The target was an Rrf2 family transcriptional regulator from a bacterium of the PVC group, and the sequence used may represent only one domain of the protein.

Target sequence: MPGLLNVPESMSIAIHTCLWLADTGDCPFRPSPGIAKNLGFSYNHFAKVVQRLVHAGLLETERGPKGGIRLARDPKSITLLDVYNAAGGEPLRPHRCLLDPKICAGRTCAFGRLIESENDRLHKTMKHTTLAGLARTFDRSKLETA

Starting minibinder, 92 residues: DDDDDDDDDARRRRSRALMRRLMPFIDYINFNLLLLAMAGNEDLAMRELRRLERNVLRALRANGYEPLIPEVRAVFRRRRRRLRAAAAARSQ

Computed backbone of the complex, before any changes:
Amino acid sequence: MPGLLNVPESMSIAIHTCLWLADTGDCPFRPSPGIAKNLGFSYNHFAKVVQRLVHAGLLETERGPKGGIRLARDPKSITLLDVYNAAGGEPLRPHRCLLDPKICAGRTCAFGRLIESENDRLHKTMKHTTLAGLARTFDRSKLETA
Amino acid sequence: DDDDDDDDDARRRRSRALMRRLMPFIDYINFNLLLLAMAGNEDLAMRELRRLERNVLRALRANGYEPLIPEVRAVFRRRRRRLRAAAAARSQ
């Protein structure tokens, strides 16, 4: 169902987990079940998203009682675009017009130009937004009640 | 026998079909607003929502879809209400 704040759960898990881990400068390993519980996510869905982020090189894991997950790179070097792509976000590319092709021919109509403009703005925003920058604006105490 | 109601019904069906195709487009371009809201900047998200509405309305007029404007405005009004309600719940 469409809505302004309707974010796919996998994307919400990816972004909030990375922001949670970005809070400290030492980036210690943190137990995965504890993170999922604190953020209010199903552990099974959380674990699948974490696996994607590990395969993308954004998180790393360690086994054992002192293990868990942590950011694989400095939060200043990880962009929101990196997280979006790793979590399986839709590619940010020009769409064919969503309207009837008989009515809209893509770039030659106002909707085509609007789509391209909004894609460019979104891509630029995500590319230039780091986890470190986002973490400074987040109130993590409110994430625990979601 | 020769009834203009068939033409009016066809026009209404085309308008509804167009709105069904337009809504996913509006939802798609709202995604940037979701990212801003996730960053906790509701004021910036509200400004972006108003900017987006202006641009969508301009595109509707440019393509001759003025009859859809009231419904599209209603969609954006509902979106603004939801954003304000979410911000109020956070005591912002």

The site was largely helical and hydrophobic, taking in the target's Tyr84, Phe111, Ile115, Leu122 and Met126. It also included the charged Glu118 and Arg121, a loop bearing Leu98 and Leu99, and the N-terminal segment. The binder's first helix lay across it, supported by the other two.

All structures and outcomes here were computed rather than measured, with binding predicted from a model's score for the interface. Mutations are always in the binder, and the residues they contact are the target's.

## Design 1: R21F

Arg21, in the first helix, lay against the target's Leu98 and Leu99 and hydrogen-bonded to their backbone. With phenylalanine there, computed binding went down. No reliable pose emerged, but a ring cannot donate those hydrogen bonds, which may have mattered in this arrangement.

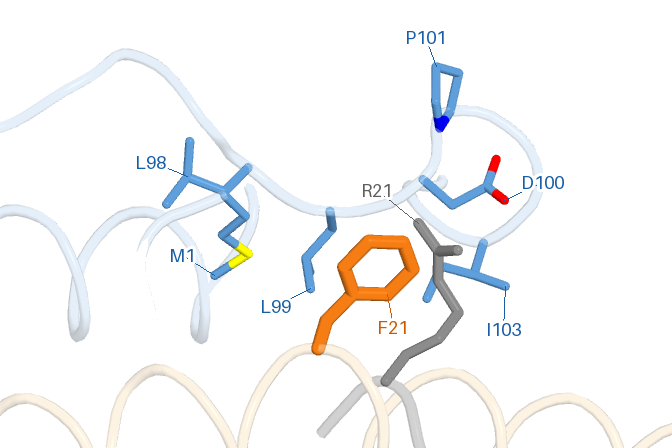
R21F is shown by Leu98 and Leu99, with the old side chain gray, the new one orange and the target's residues blue. Each close-up shows one of several predicted models, with close polar atoms joined by dashes; the description keeps to bonds found in a majority of the models.

## Design 2: R21Y + F25L

Arg21 was replaced together with Phe25, one turn along, which touched the target's Leu98, Leu114 and Ile115. The pair was far inferior by the score. The pose was uncertain, and the cost could not be divided between losing the arginine and shrinking the hydrophobic side chain.

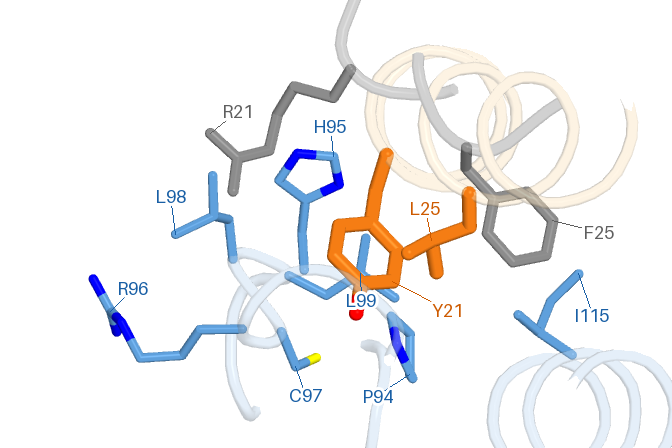
R21Y + F25L is shown with target residues 94 to 99 and Ile115.

## Design 3: F25S + M38L

Here Phe25 changed along with Met38, which rested on the target's Ile15 and His16. These mutations were expected to hurt binding. Without a dependable pose, neither could be singled out, although serine offers little surface for hydrophobic packing.

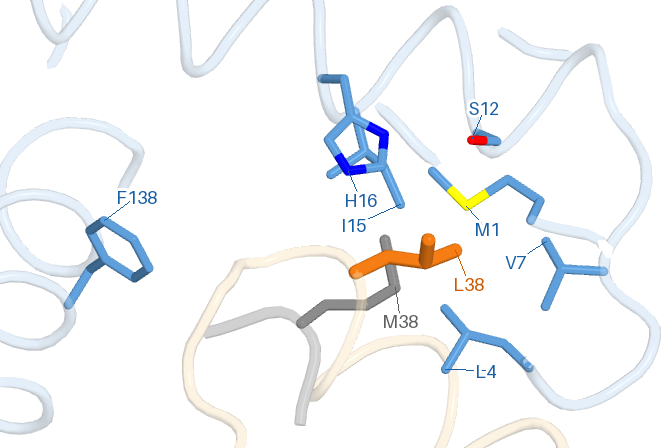
M38L is shown near the target's Ser12, Ile15 and His16.

## Design 4: L35Q

Leu35, in the first helix, contacted the target's Met126. Glutamine proved inferior by the score, and the starting design remained the current lead. The model could not place the variant confidently, but a polar amide plausibly suited these greasy surroundings poorly.

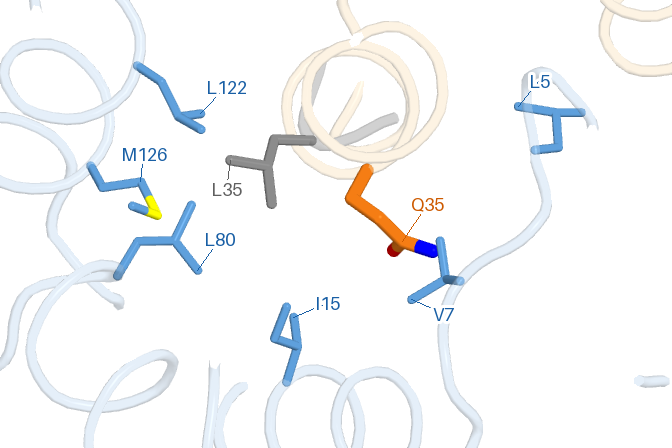
L35Q is laid onto the earlier pose, near the target's Val7, Leu80 and Met126.

## Design 5: A39K

Ala39, at the end of the first helix, hydrogen-bonded through its backbone to the target's Thr137. Lysine left computed binding about level and was not kept. It only grazed Thr129 and Thr137, apparently adding little, while the shifted pose gained and lost contacts elsewhere.

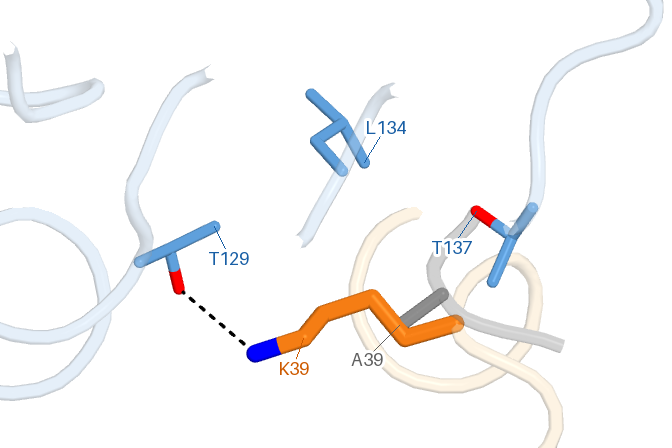
A39K is shown near the target's Thr129, Leu134 and Thr137, with the old binder laid onto the new pose.

## Design 6: N32H

Asn32, on the interface face of the first helix, touched the target's Leu122. Computed binding went up with histidine, making this the current lead. The ring hydrogen-bonded to Tyr84 and packed against Tyr84, Leu92, Leu122 and Met126, so it probably filled a hydrophobic pocket while satisfying its hydroxyl group. The pose shifted, and the binder's Arg21 lost its hydrogen bonds to the loop.

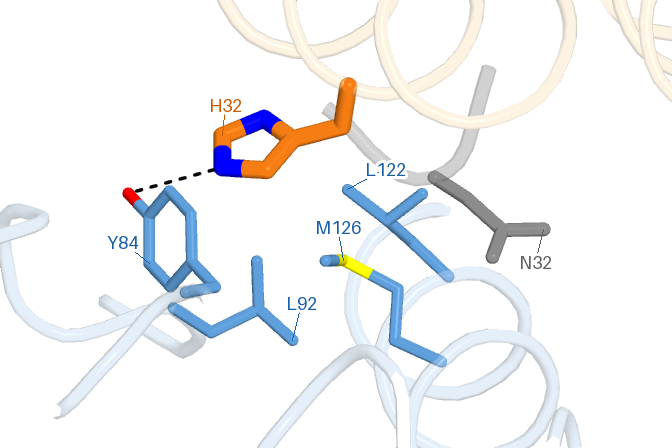
N32H is shown with the target's Tyr84, Leu92, Leu122 and Met126, the old binder laid onto the new pose.

## Design 7: R21F + M38N + R90F

In the current lead, Arg21 merely rested on the target's Leu99. Met38 touched Val7, Ser12, Ile15 and His16, and Arg90, in the third helix, touched Phe138. The combination was superior by the score and was carried forward.

Phe21 spread across target residues 96 to 99 and Ile115, Asn38 hydrogen-bonded to Ser12 and His16, and Phe90 met His16 and Phe138. Any of these could have contributed. R21F had lowered computed binding in design 1, but the arginine now had no loop hydrogen bonds to lose, which may explain the difference.

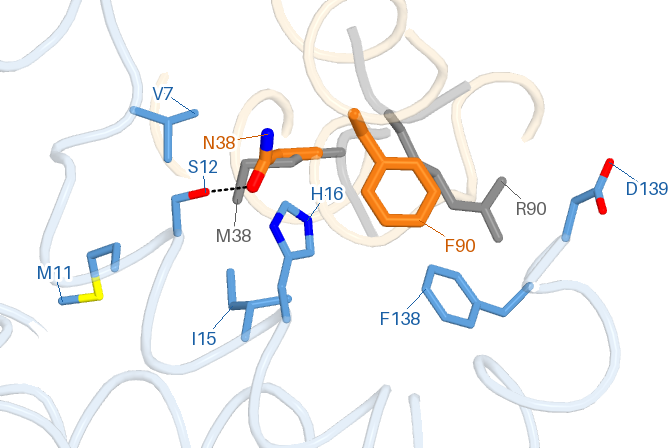
M38N + R90F is shown near the target's Ser12, His16 and Phe138.

## Design 8: A39L + F90L

Ala39 now sat against the target's Leu134, and Phe90 against His16 and Phe138. Two leucines sent computed binding sharply down. Leu39 reached Ile15 as well as Leu134, whereas Leu90 found no stable partner. The binder's Leu35 and Leu36 also lost packing, suggesting that extra bulk at position 39 displaced its neighbors, though that mutation was not tested alone.

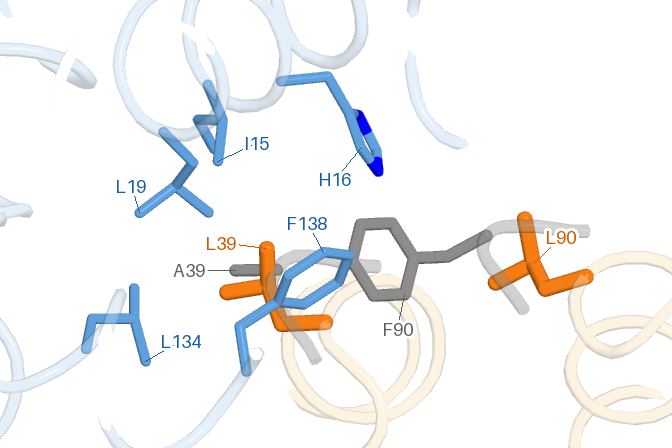
A39L + F90L is shown with the target's Ile15, His16, Leu134 and Phe138.

## Design 9: N30A + A86I

Asn30, in the first helix, brushed the target's Leu4, and Ala86, in the third, brushed Val7. The changes were expected to help binding, and both entered the current lead. Ala30 made no lasting contact and Ile86 still only skimmed Val7, although the binder's Arg82 gained a hydrogen bond to the backbone of Leu5. These contacts did not clearly explain the gain.

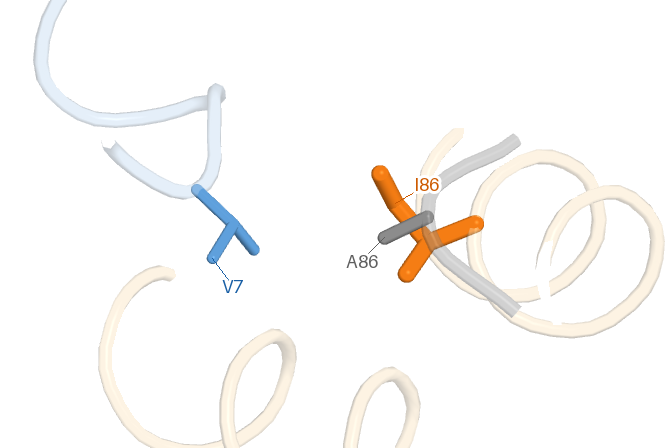
A86I is shown beside the target's Val7.

## Design 10: F25Y + L44A

Phe25 lay on the target's Ile115 and Glu118, while Leu44, in the second helix, lightly touched Thr125 and Thr129. By the score, this design was greatly inferior. Tyr25 contacted Leu98 and Ile115 and hydrogen-bonded to the backbone of Ile115, and Ala44 had no regular partner. The pose moved, separating the binder's His32 from Met126 and its Ile29 from Leu122. Either mutation might have unsettled this central packing.

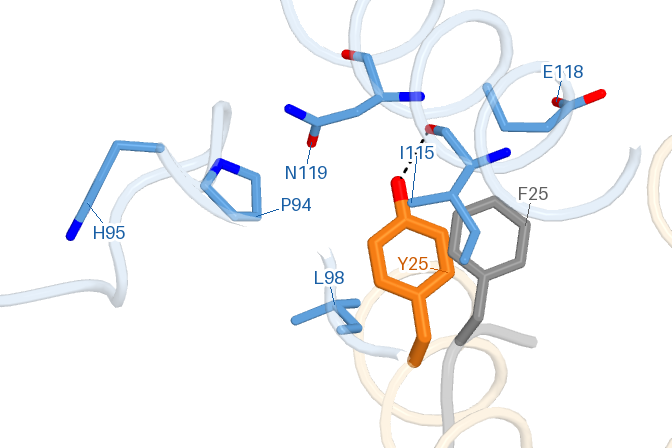
F25Y is shown near the target's Leu98, Ile115 and Glu118.

## Design 11: N63E + R82D

Asn63, in the second helix, touched the target's Phe111. Arg82, in the third, hydrogen-bonded to Asn6 and the backbone of Leu5. Computed binding hardly moved, and the current lead stood. Glu63 kept Phe111 and bonded to the backbone of Ala110, while Asp82 kept the Leu5 bond but lost Asn6. Gains and losses may have balanced.

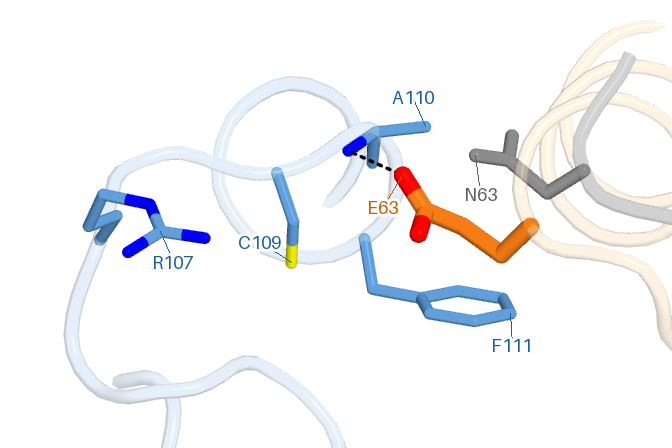
N63E is shown near the target's Ala110 and Phe111.

## Design 12: L36F + F90A

Leu36, in the first helix, contacted the target's Leu80 and Thr129, and Phe90 lay on His16 and Phe138. Computed binding went up, and this design became the current lead. Phe36 retained the leucine's partners and added Thr125 and Met126, while Ala90 barely reached His16. Fuller packing at position 36 was the likelier cause, though it was not isolated, and a ring at position 90 appeared dispensable.

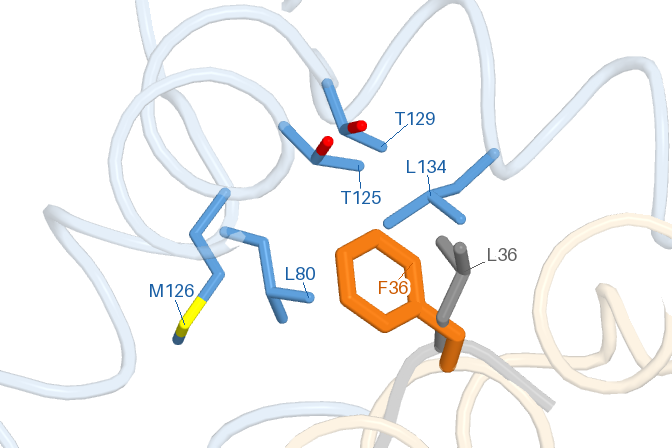
L36F is shown with the target's Leu80, Thr125, Met126 and Thr129.

## Design 13: L35F

Leu35 now packed against the target's Val7 and Tyr84. Phenylalanine was expected to hurt binding badly. It reached Met11, Leu80, Tyr84 and Met126 but left Val7, and the binder's Tyr28 lost Leu122. Together with L35Q, this suggested that the position needed both hydrophobicity and a size near that of leucine.

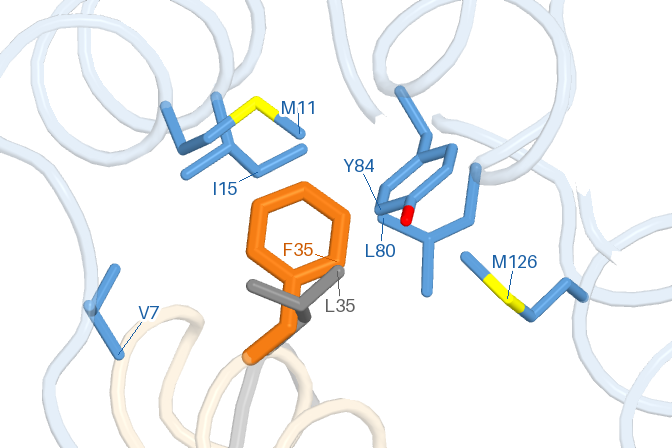
L35F is shown among the target's Val7, Met11, Leu80, Tyr84 and Met126.

## Design 14: F25N + N55R + R82D

Phe25 touched the target's Ile115 and Glu118, Asn55 in the second helix hydrogen-bonded to Glu118, and Arg82 bonded to Leu5 and Asn6. The design was comparable by the score and was not adopted. Asn25 kept Ile115, and Asp82 merely touched Leu5. Arg55 formed a salt bridge with Glu118, bonded to Ser117 and packed on Leu114, perhaps offsetting packing lost by the binder's Tyr28 and Ile29.

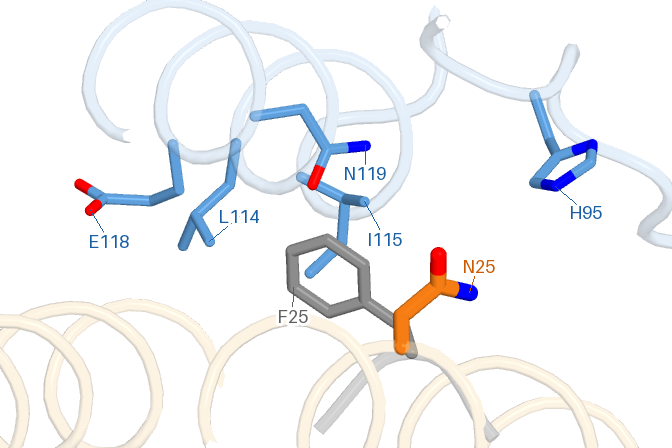
F25N is shown near the target's Leu114, Ile115 and Glu118.

## Design 15: D6Y + L34S + N55R

In the first helix, Asp6 had no settled target contact and Leu34 lay on Leu5 and Asn6. Asn55 was bonded to the target's Glu118. Computed binding stayed much the same, as did the current lead. Tyr6 found no partner, Ser34 only grazed Val7, and Arg55 repeated its salt bridge. Either Leu34 mattered little or the arginine compensated.

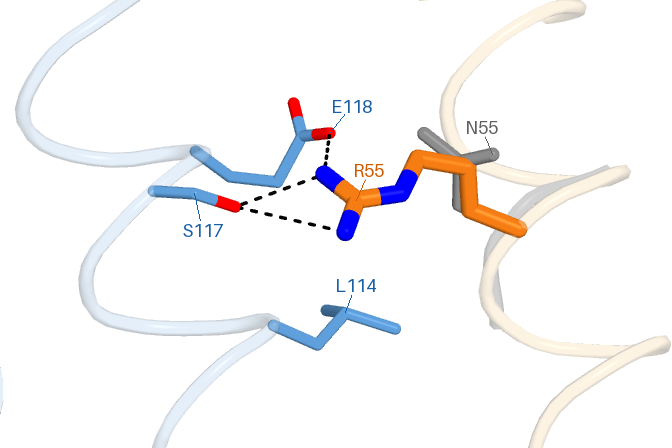
N55R is shown with the target's Leu114, Ser117 and Glu118.

## Design 16: P24A + N55R

Pro24, within the first helix, just reached the target's His95, and Asn55 again started from its bond to Glu118. These mutations were expected neither to help nor to hurt, and were not retained. Ala24 lost that contact, while Arg55 engaged Leu114, Ser117 and Glu118 as before. Its repeated appearance without a gain suggested that the salt bridge offered little over the existing hydrogen bond.

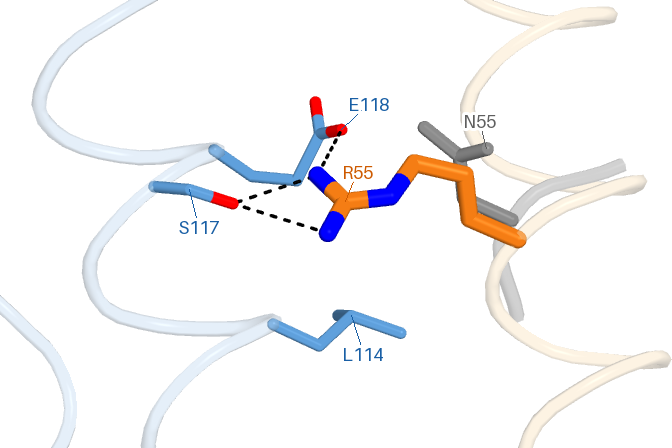
N55R is shown beside the target's Leu114, Ser117 and Glu118.

## Design 17: Y28V + H32W + Y65M

Tyr28 rested on the target's His95 and Leu122, His32 occupied the pocket by Tyr84, and Tyr65, in the third helix, touched Phe111. Computed binding fell steeply. Val28 scarcely reached Leu122, and Met65 had no steady partner. Trp32 extended to Ile15 and Leu80 but lost Leu92 and the Tyr84 hydrogen bond, and the pose shifted. Crowding at position 32 or either lost tyrosine could have been responsible.

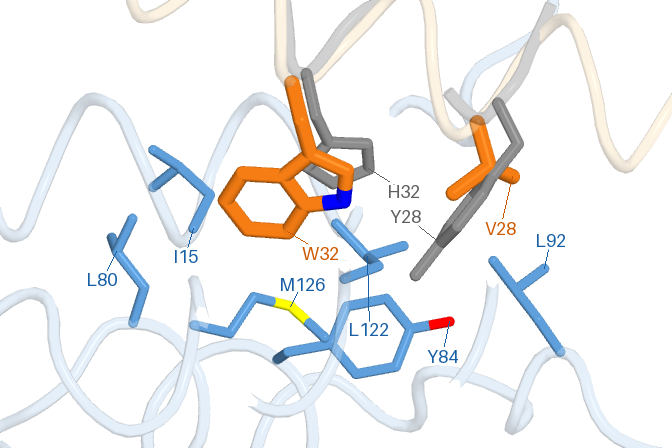
H32W + Y28V is shown near the target's Tyr84, Leu92 and Leu122, with the old binder laid onto the new pose.

## The resulting binder

Design 12 was the best overall, carrying R21F + N30A + N32H + L36F + M38N + A86I + R90A. It was far superior to the start by the score, and its interface was predicted with confidence.

Final sequence: DDDDDDDDDARRRRSRALMRFLMPFIDYIAFHLLLFANAGNEDLAMRELRRLERNVLRALRANGYEPLIPEVRAVFRRRRRRLRAIAAAASQ

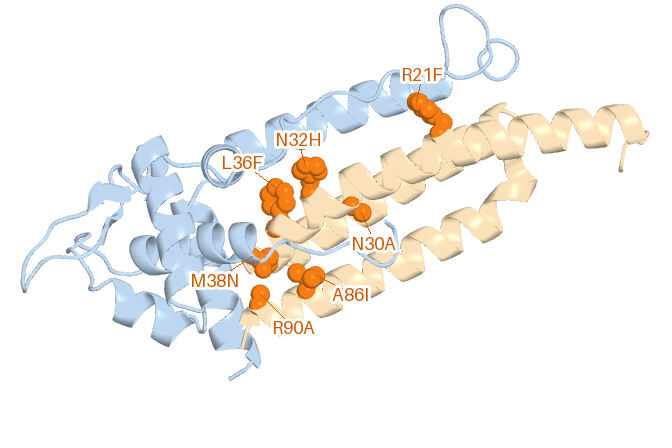
The final complex is shown with the target pale blue, the binder pale orange and the side chains that differ from the start as orange spheres.

The predictions favored a first helix fitted closely to the target's hydrophobic surface around Tyr84, Leu122 and Met126. The clearest preferences, each supported by single mutations, were histidine at binder position 32, combining packing with a hydrogen bond to Tyr84, and leucine at 35. Group mutations also supported aromatic rings at 21, against the target's loop, and at 36, against Leu80 and Met126, with a small polar residue at 38 facing Ser12 and His16.

Around this center, the binder's Phe25 and Tyr28 added packing, its second helix and Tyr65 covered the target's Phe111, and its Glu48 and Arg51 paired with the target's Arg121 and Glu118. The predictions argued against glutamine or phenylalanine at 35 and, less directly, against tyrosine at 25, tryptophan at 32 and leucine at 39. New contacts were of little predicted value when the packing around them was disturbed.